Engineer: The target is a VapC family toxin of a type II toxin-antitoxin system, from a Planctomycetota bacterium: MKLYIETSVPNMLYADDAPEKRRVTEVFFEWLDVCAHELFVSAVVAEEIGRAGEPKRTRMRRALEGVRVRTLSMTAQARQIARVYVEAGIVPVRYRNDAAHVAVAVWHRMDVVVSWNMEHLVKVSRIERFNQVNAVLGLPPIRIHTPEEVIDL

The starting design is a 71-residue minibinder: NDDDDEEVSDEDMRELGKEVMKFLFKKGSAEYPILFLKSYQELKKKNGGKITKKAYKKFLKDFMKKVEKMQ

Modelled complex:
Amino acid sequence: MKLYIETSVPNMLYADDAPEKRRVTEVFFEWLDVCAHELFVSAVVAEEIGRAGEPKRTRMRRALEGVRVRTLSMTAQARQIARVYVEAGIVPVRYRNDAAHVAVAVWHRMDVVVSWNMEHLVKVSRIERFNQVNAVLGLPPIRIHTPEEVIDL
Amino acid sequence: NDDDDEEVSDEDMRELGKEVMKFLFKKGSAEYPILFLKSYQELKKKNGGKITKKAYKKFLKDFMKKVEKMQ
Repeated sequence: MKLYIETSVPNMLYADDAPEKRRVTEVFFEWLDVCAHELFVSAVVAEEIGRAGEPKRTRMRRALEGVRVRTLSMTAQARQIARVYVEAGIVPVRYRNDAAHVAVAVWHRMDVVVSWNMEHLVKVSRIERFNQVNAVLGLPPIRIHTPEEVIDL
Repeated sequence: NDDDDEEVSDEDMRELGKEVMKFLFKKGSAEYPILFLKSYQELKKKNGGKITKKAYKKFLKDFMKKVEKMQ
């Protein structure tokens, strides 16, 4: 499978307020090292990591380099799709980066978006709305799962 | 024929709408994809939540005529 790793995943490795999710995420990165899947991030992930303070920014970059991710470009088409998602009201405009993650993953034909963002991404009603819009625009469906769910796929 | 009276599937929309979708994303703005989505939602509402393959083909033609007039 082609797995898109959204920024909340590497960020969770250094979350002091969520020790159980941090532990699951550590197991997930160990699993990524031995799995046969293709691993991706995007320019959106790179920008979000770049806004983090040190030492977290360097630590997240090292974690992703350790699993040999490839970086997807934010094309004009991916930006257009992200704007459609926001205009359709799937996510609030202040969370437009969440729409951008899904849009770039869909445009580049990823199989799964891996995320801890249960508020805007890993939520059945939102996933259904993303995929309803995807179908109308002739785009492939996307699956969105937590790191724990992906290990069980 | 009988296939045209069936509800349009997601796969049907991808196949029938392929050239329209290429056009929507060539223009460099979200204006046309947004208009297409809203126009489709209005069509679906007017048809009671079910769009036949025949109605979808007509919708694609009507939409392209509409956007050509906007240029």

Where do they meet?

Analyst: The binder's first two helices lie against two helical stretches of the target, Gln80 to Glu87 and Val133 to Leu137, and the loop at Gly138 and Leu139. Residues numbered 77 or higher are the target's, and lower ones are the binder's. Every structure and effect on binding here is a model's prediction, with no experiment behind it.

Engineer: Each trial is compared with the parent, the best design so far. What does Arg14 to Leu do, in the first helix?

Analyst: The prediction is essentially unchanged, so the parent stays. Arg14 rests against the target's Gly138 and hydrogen-bonds to the backbone of Leu139. Leucine keeps only the Gly138 contact, which suggests the bond is dispensable.

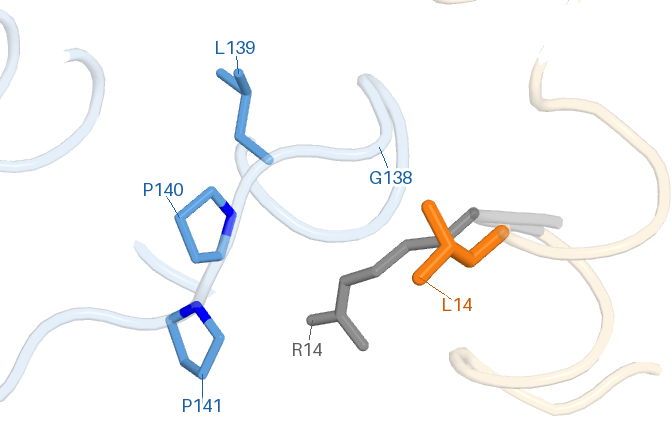
Arg14 to Leu beside target residues Gly138 to Pro141, with the old side chain gray, the new one orange and the target blue. In every panel, a dashed line is a polar contact in that particular model; the description keeps to bonds found in a majority of the models.

Engineer: And Arg14 to Phe?

Analyst: It comes out about level too. The ring also touches Gly138 and gives up the Leu139 bond. This loop seems to accept quite different side chains without rewarding them.

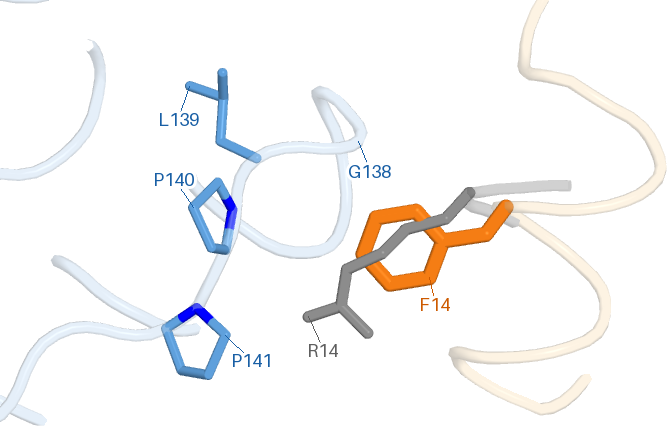
Arg14 to Phe, with the target's Gly138, Leu139, Pro140 and Pro141.

Engineer: What about Phe25 to Ala, further along that helix?

Analyst: That is a predicted loss. Phe25 lies against the target's Gln80, Ile81 and Leu137, while alanine makes no lasting contact. A methyl group is probably too short to cover this largely nonpolar patch.

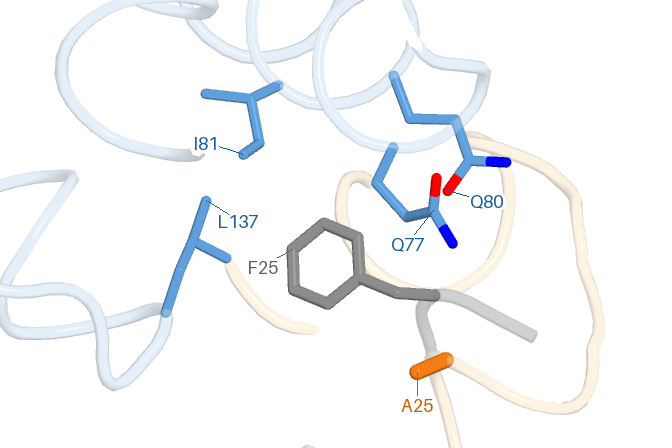
Phe25 to Ala, with the target's Gln77, Gln80, Ile81 and Leu137.

Engineer: How do Leu24 to His, Lys27 to Glu and Leu37 to His fare together?

Analyst: They come out far behind in the prediction. Position 24 grazes the target's Gln80 either way, and Glu27 loses lysine's faint contact with it. His37 keeps leucine's partners, Val133 and Val136, and adds Val84 and Ala88. A polar ring may be costly among those nonpolar side chains, though the trial cannot single it out.

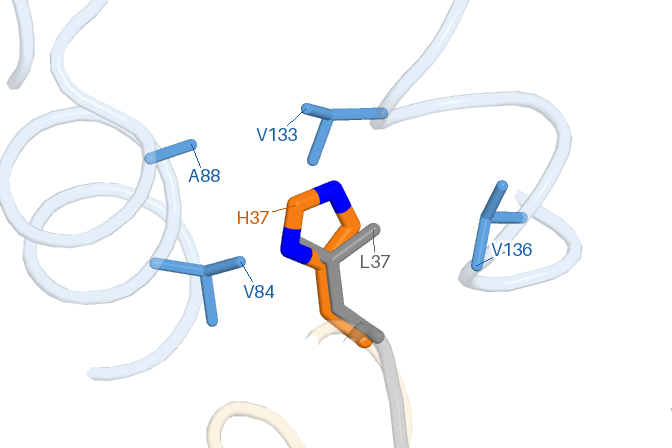
Leu37 to His, with the target's Val84, Ala88, Val133 and Val136.

Engineer: What happens with Ser29 to Pro, Lys38 to Arg and Tyr40 to Gln?

Analyst: This is expected to be a much weaker binder. Proline, in the loop between the helices, loses Ser29's backbone hydrogen bond to the target's Gln80. Arg38 preserves the salt bridge to Glu87, and Gln40 still meets Val136. The Gln80 bond also vanishes harmlessly in the Arg14 trials, so proline's rigidity or the missing tyrosine ring seems a likelier cause.

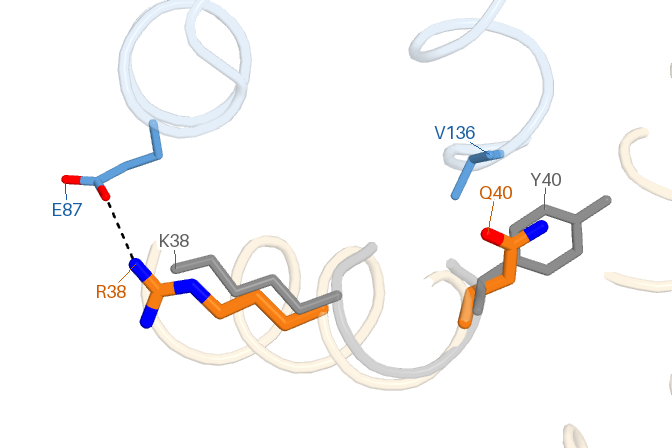
Lys38 to Arg and Tyr40 to Gln, with the target's Glu87 and Val136.

Engineer: What does Phe25 to Met give?

Analyst: No clear predicted change, and the parent is kept. Methionine holds on to the target's Ile81, trades Leu137 for Gln77, and hydrogen-bonds to Gln80 through its backbone. Set beside alanine, this suggests the position needs nonpolar reach but can do without a ring.

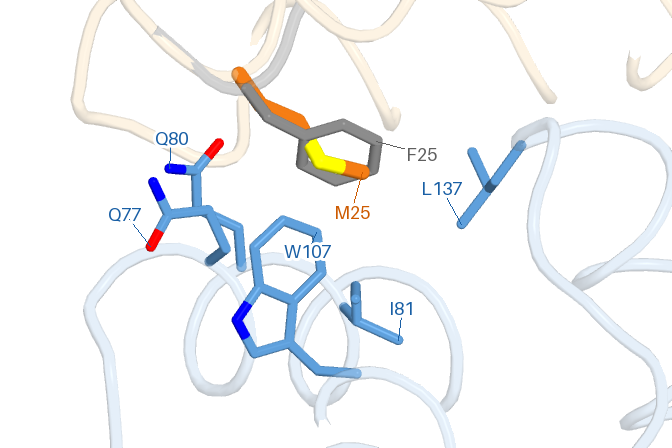
Phe25 to Met, with the target's Gln77, Gln80, Ile81, Trp107 and Leu137.

Engineer: And Gly17 to Ser, within the first helix?

Analyst: That is a predicted gain, and it becomes the parent. Glycine has no stable contact, whereas serine brushes the target's Val136 and Gly138. Elsewhere, Arg14 reaches Ala135, Ala30 reaches Gln80, and the backbone bond to Gln80 passes from Ser29 to Phe25. Serine's own contacts are light, so it may also help by steadying the helix, where glycine is unusually flexible.

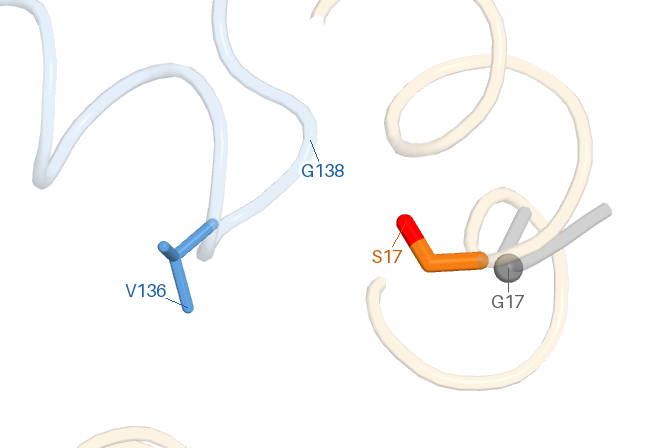
Gly17 to Ser, with the target's Val136 and Gly138.

Engineer: What about Ala30 to Gly, at the start of the second helix?

Analyst: It is expected to reduce affinity. Alanine sits against the target's Gln80 and Arg83, which glycine only skims. Removing the methyl group probably costs both a close fit and some helix stability.

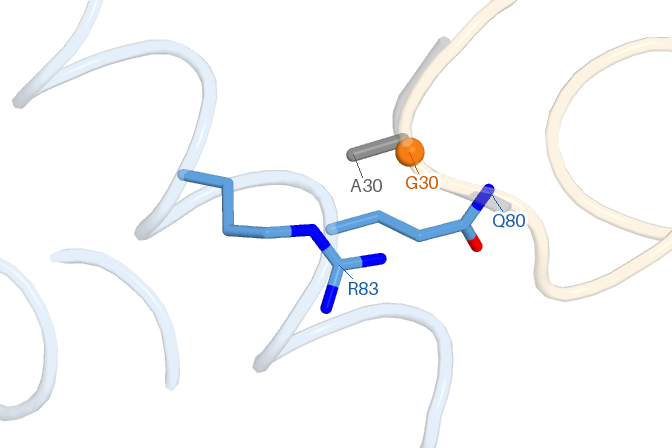
Ala30 to Gly, with the target's Gln80 and Arg83.

Engineer: Does Asp2 to Glu matter?

Analyst: The prediction hardly moves. Neither residue engages the target from the binder's acidic tail, and the charge is the same.

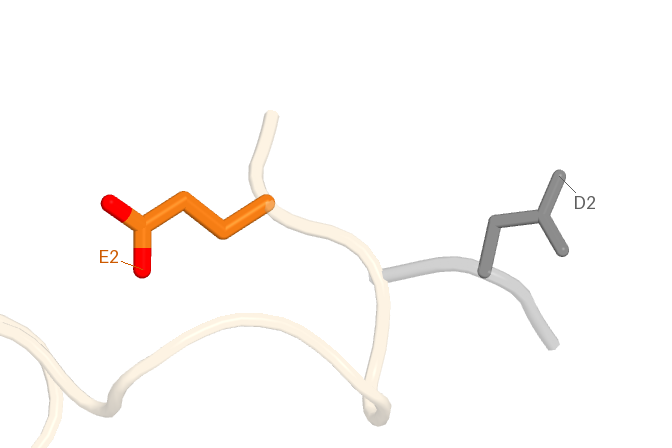
Asp2 to Glu, with the old binder laid onto the new pose and no target residue near enough to draw.

Engineer: And Lys38 to His, in the second helix?

Analyst: It is about even by the score, and is not adopted. Lysine lies along the target's Glu87 and forms a salt bridge with it, while the shorter, mostly neutral histidine scarcely reaches it. That ion pair apparently contributes little.

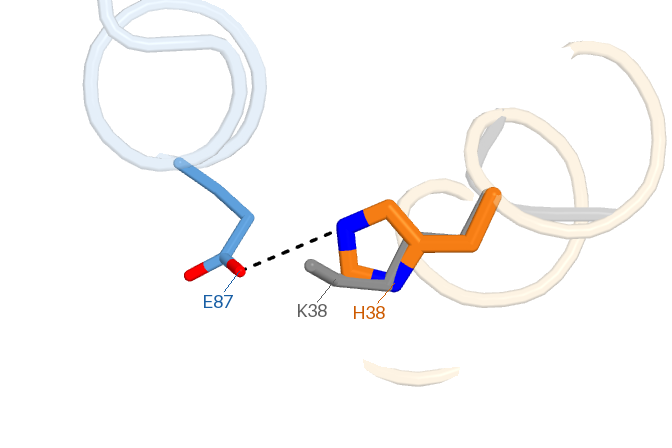
Lys38 to His, with the target's Glu87.

Engineer: What does Phe36 to Asp do?

Analyst: It brings a large predicted loss. Phe36 rests on the target's Val136, but with aspartate the binder cannot be placed reliably, so its contacts are unknown. A charge could be unwelcome beside the valine, or could disturb the binder's own fold.

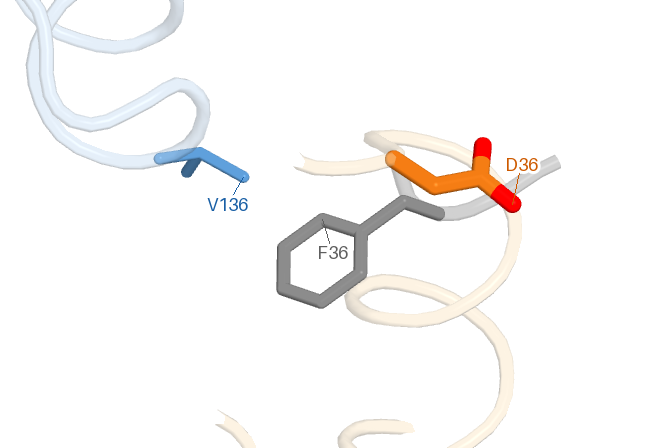
Phe36 to Asp, with the target's Val136.

Engineer: How about Ala30 to Glu, Ile34 to Leu and Lys38 to Arg?

Analyst: The combination is inferior by the score. Glu30 loses alanine's contact with the target's Arg83, despite their opposite charges, and only grazes Gln80. Leu34 retains Val84 and Glu87, and Arg38 keeps the salt bridge. Position 30 is the natural suspect, but it is not isolated here.

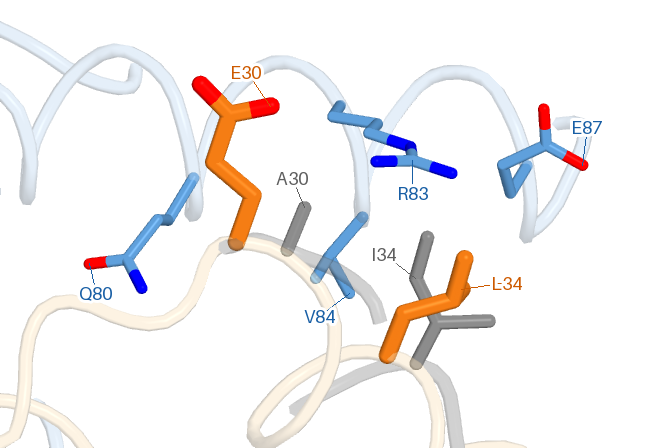
Ile34 to Leu and Ala30 to Glu, with the target's Gln80, Arg83, Val84 and Glu87.

Engineer: And Pro33 to Leu, Phe36 to Leu and Leu37 to Val, all in the second helix?

Analyst: Together they are expected to enhance affinity, and all three join Ser17 in the parent. Leu33 settles against the target's Gln80 and Val84, which proline hardly reaches. Leu36 keeps Val136, and position 37 shifts from Val136 to Val84, Val133 and Leu137. In the first helix, Ser17 now hydrogen-bonds to the backbone of Val136, and Arg14 makes a backbone-to-backbone bond with Ala135, although Phe25 loses Gln80. The aliphatic side chains plausibly fit the valine-rich surface more closely, and removing proline may regularize the helix, but no single replacement can take the credit.

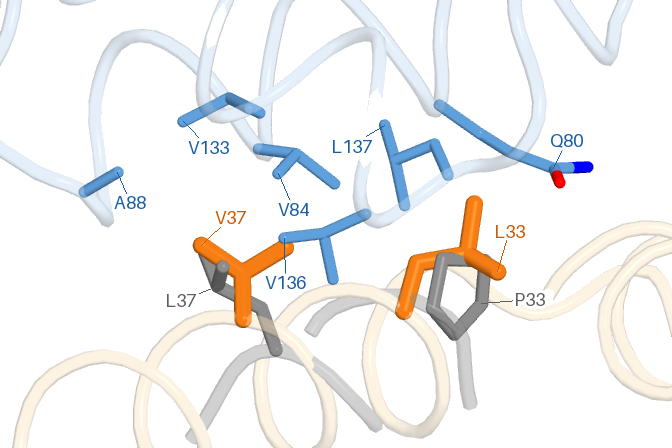
Leu37 to Val and Pro33 to Leu, with the target's Gln80, Val84, Ala88, Val133, Val136 and Leu137.

Engineer: What about Met21 to Ser, in the first helix?

Analyst: It roughly ties with the parent, which stays. Serine keeps methionine's contact with the target's Leu137 and adds a hydrogen bond to its backbone, while Leu33 slips off Val84. The new bond may offset the lost nonpolar surface.

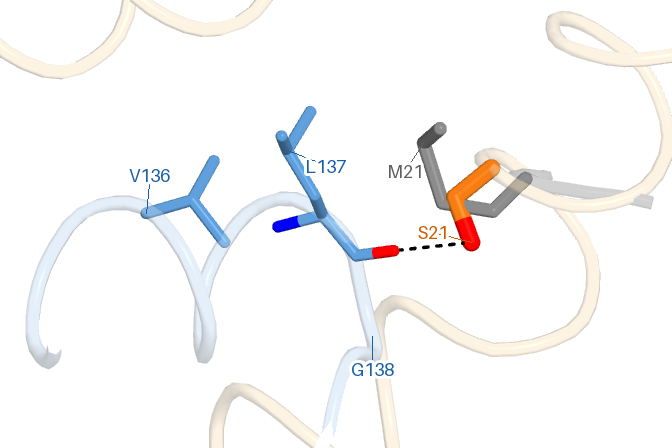
Met21 to Ser, with the target's Val136, Leu137 and Gly138.

Engineer: How do Asp2 to Glu, Asp10 to Lys and Glu31 to Asp compare?

Analyst: There is no real predicted difference. Position 2 remains out of contact. Asp10 touches only the target's Ala135, whereas lysine adds Asn131, Gln132 and a salt bridge to Glu128. Meanwhile Asp31 loses the salt bridge that Glu31 makes with Arg83. These effects may cancel, or each may be small.

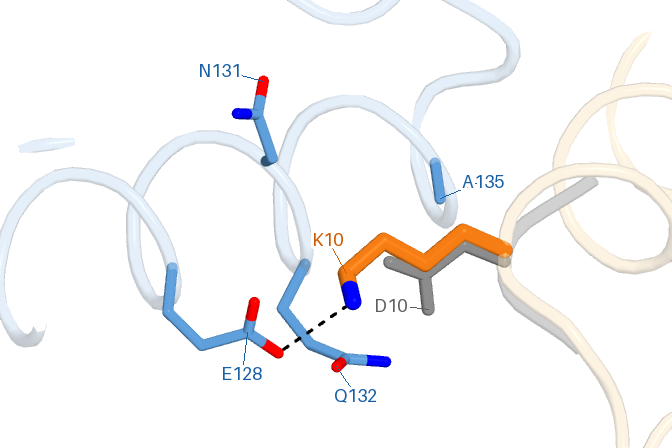
Asp10 to Lys, with the target's Glu128, Asn131, Gln132 and Ala135.

Engineer: And Glu31 to Asp alone?

Analyst: Predicted binding is about the same. This time the shorter acid does keep the salt bridge to the target's Arg83, so either length seems acceptable. Glu31 remains in the parent.

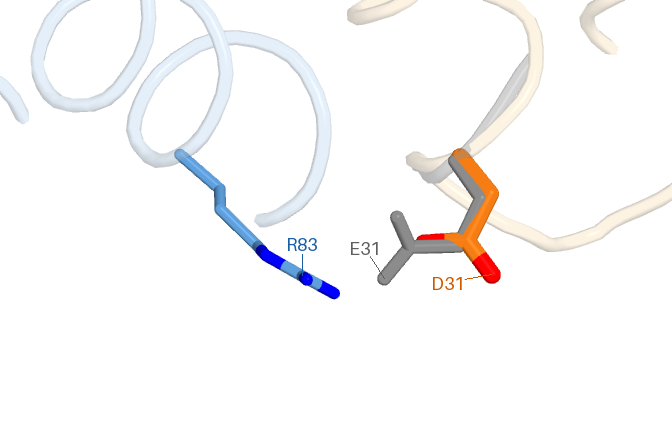
Glu31 to Asp, with the target's Arg83.

Engineer: What does Asp5 to Leu do, in the tail?

Analyst: It comes out neither ahead nor behind in the prediction. Both residues stay clear of the target, so the added nonpolar surface has no partner there.

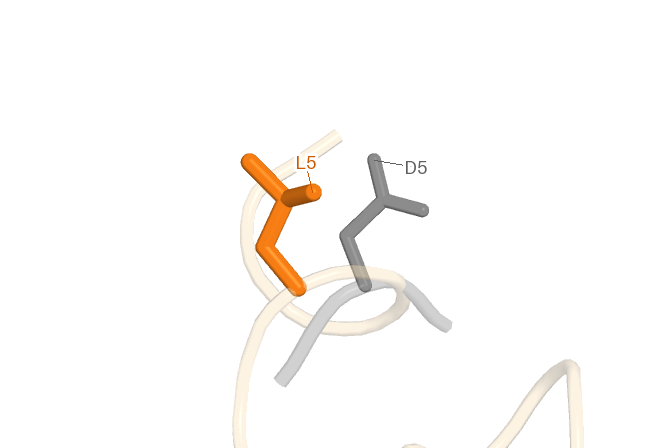
Asp5 to Leu, with no target residue near enough to draw.

Engineer: What about Arg14 to Tyr, Met21 to Phe and Ala30 to Val?

Analyst: That design is expected to be a weaker binder. Tyr14 keeps most of arginine's contacts but loses the target's Pro141 and the hydrogen bond to Leu139. Phe21 spreads from Leu137 onto Trp107 and Leu139, and Val30 retains Gln80 and Arg83. However, Phe25 leaves Ile81 and Leu33 leaves Val84. Extra bulk at 21 or 30 may displace those neighbors, though the replacements cannot be separated.

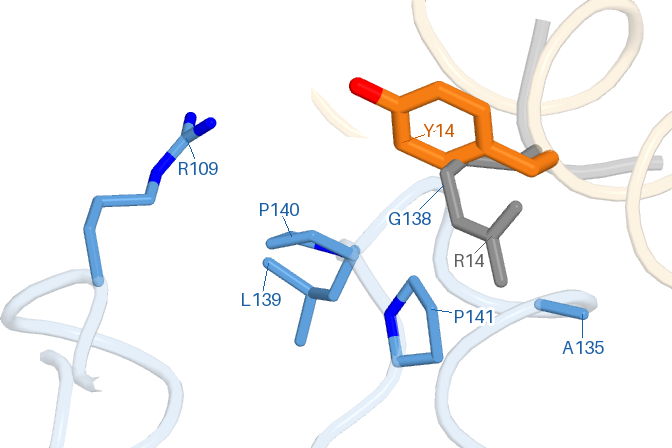
Arg14 to Tyr, with the target's Arg109, Ala135 and Gly138 to Pro141.

Engineer: And Met21 to Tyr, Phe25 to Ile and Val37 to Leu?

Analyst: They come out behind in the prediction. Tyr21 also extends onto the target's Trp107 and Leu139. Ile25 keeps Gln77 and gains Gln80, but gives up Ile81 and Trp107, while Leu37 exchanges Leu137 for Ala88. Both trials with a ring at 21 lose position 25's contact with Ile81, hinting at crowding, although each includes other changes.

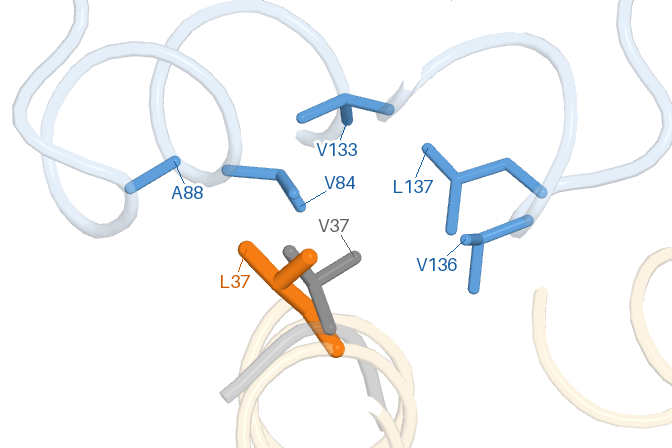
Val37 to Leu, with the target's Val84, Ala88, Val133, Val136 and Leu137.

Engineer: Which design is best overall?

Analyst: The one carrying Gly17 to Ser, Pro33 to Leu, Phe36 to Leu and Leu37 to Val. It is a predicted gain over the start, with a confidently modelled interface. Its sequence is: NDDDDEEVSDEDMRELSKEVMKFLFKKGSAEYLILLVKSYQELKKKNGGKITKKAYKKFLKDFMKKVEKMQ

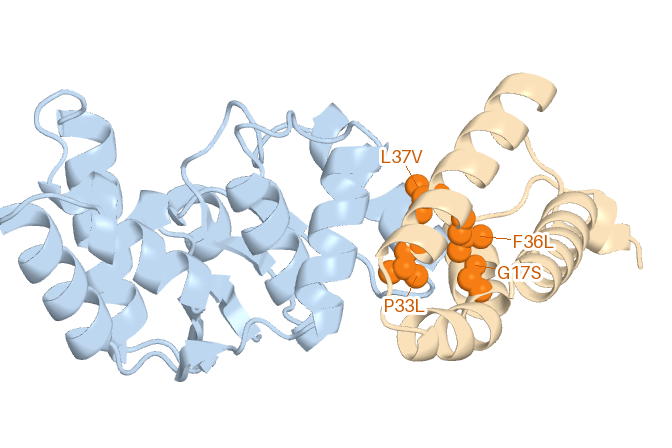
The final complex, with the target pale blue, the binder pale orange and the side chains that differ from the start as orange spheres.

Engineer: So what does this target want from a binder?

Analyst: The predictions favor nonpolar cover for its Ile81, Val84, Val133, Val136 and Leu137. On the binder, that means Phe or Met at 25 to reach Ile81, and Leu33, Leu36 and Val37, supported as a set, alongside Ile34. They also favor serine over glycine at 17, near the backbone of Val136, and alanine at 30, against Gln80 and Arg83.

There is more freedom at binder positions 14, 31 and 38 and in the tail, and salt bridges show little clear benefit. The predictions argue against alanine at 25, glycine at 30 and especially aspartate at 36. Aromatic rings at 21, larger residues at 30, proline at 29, histidine at 37 and glutamine at 40 deserve caution too, though they appear only in combinations that fall behind.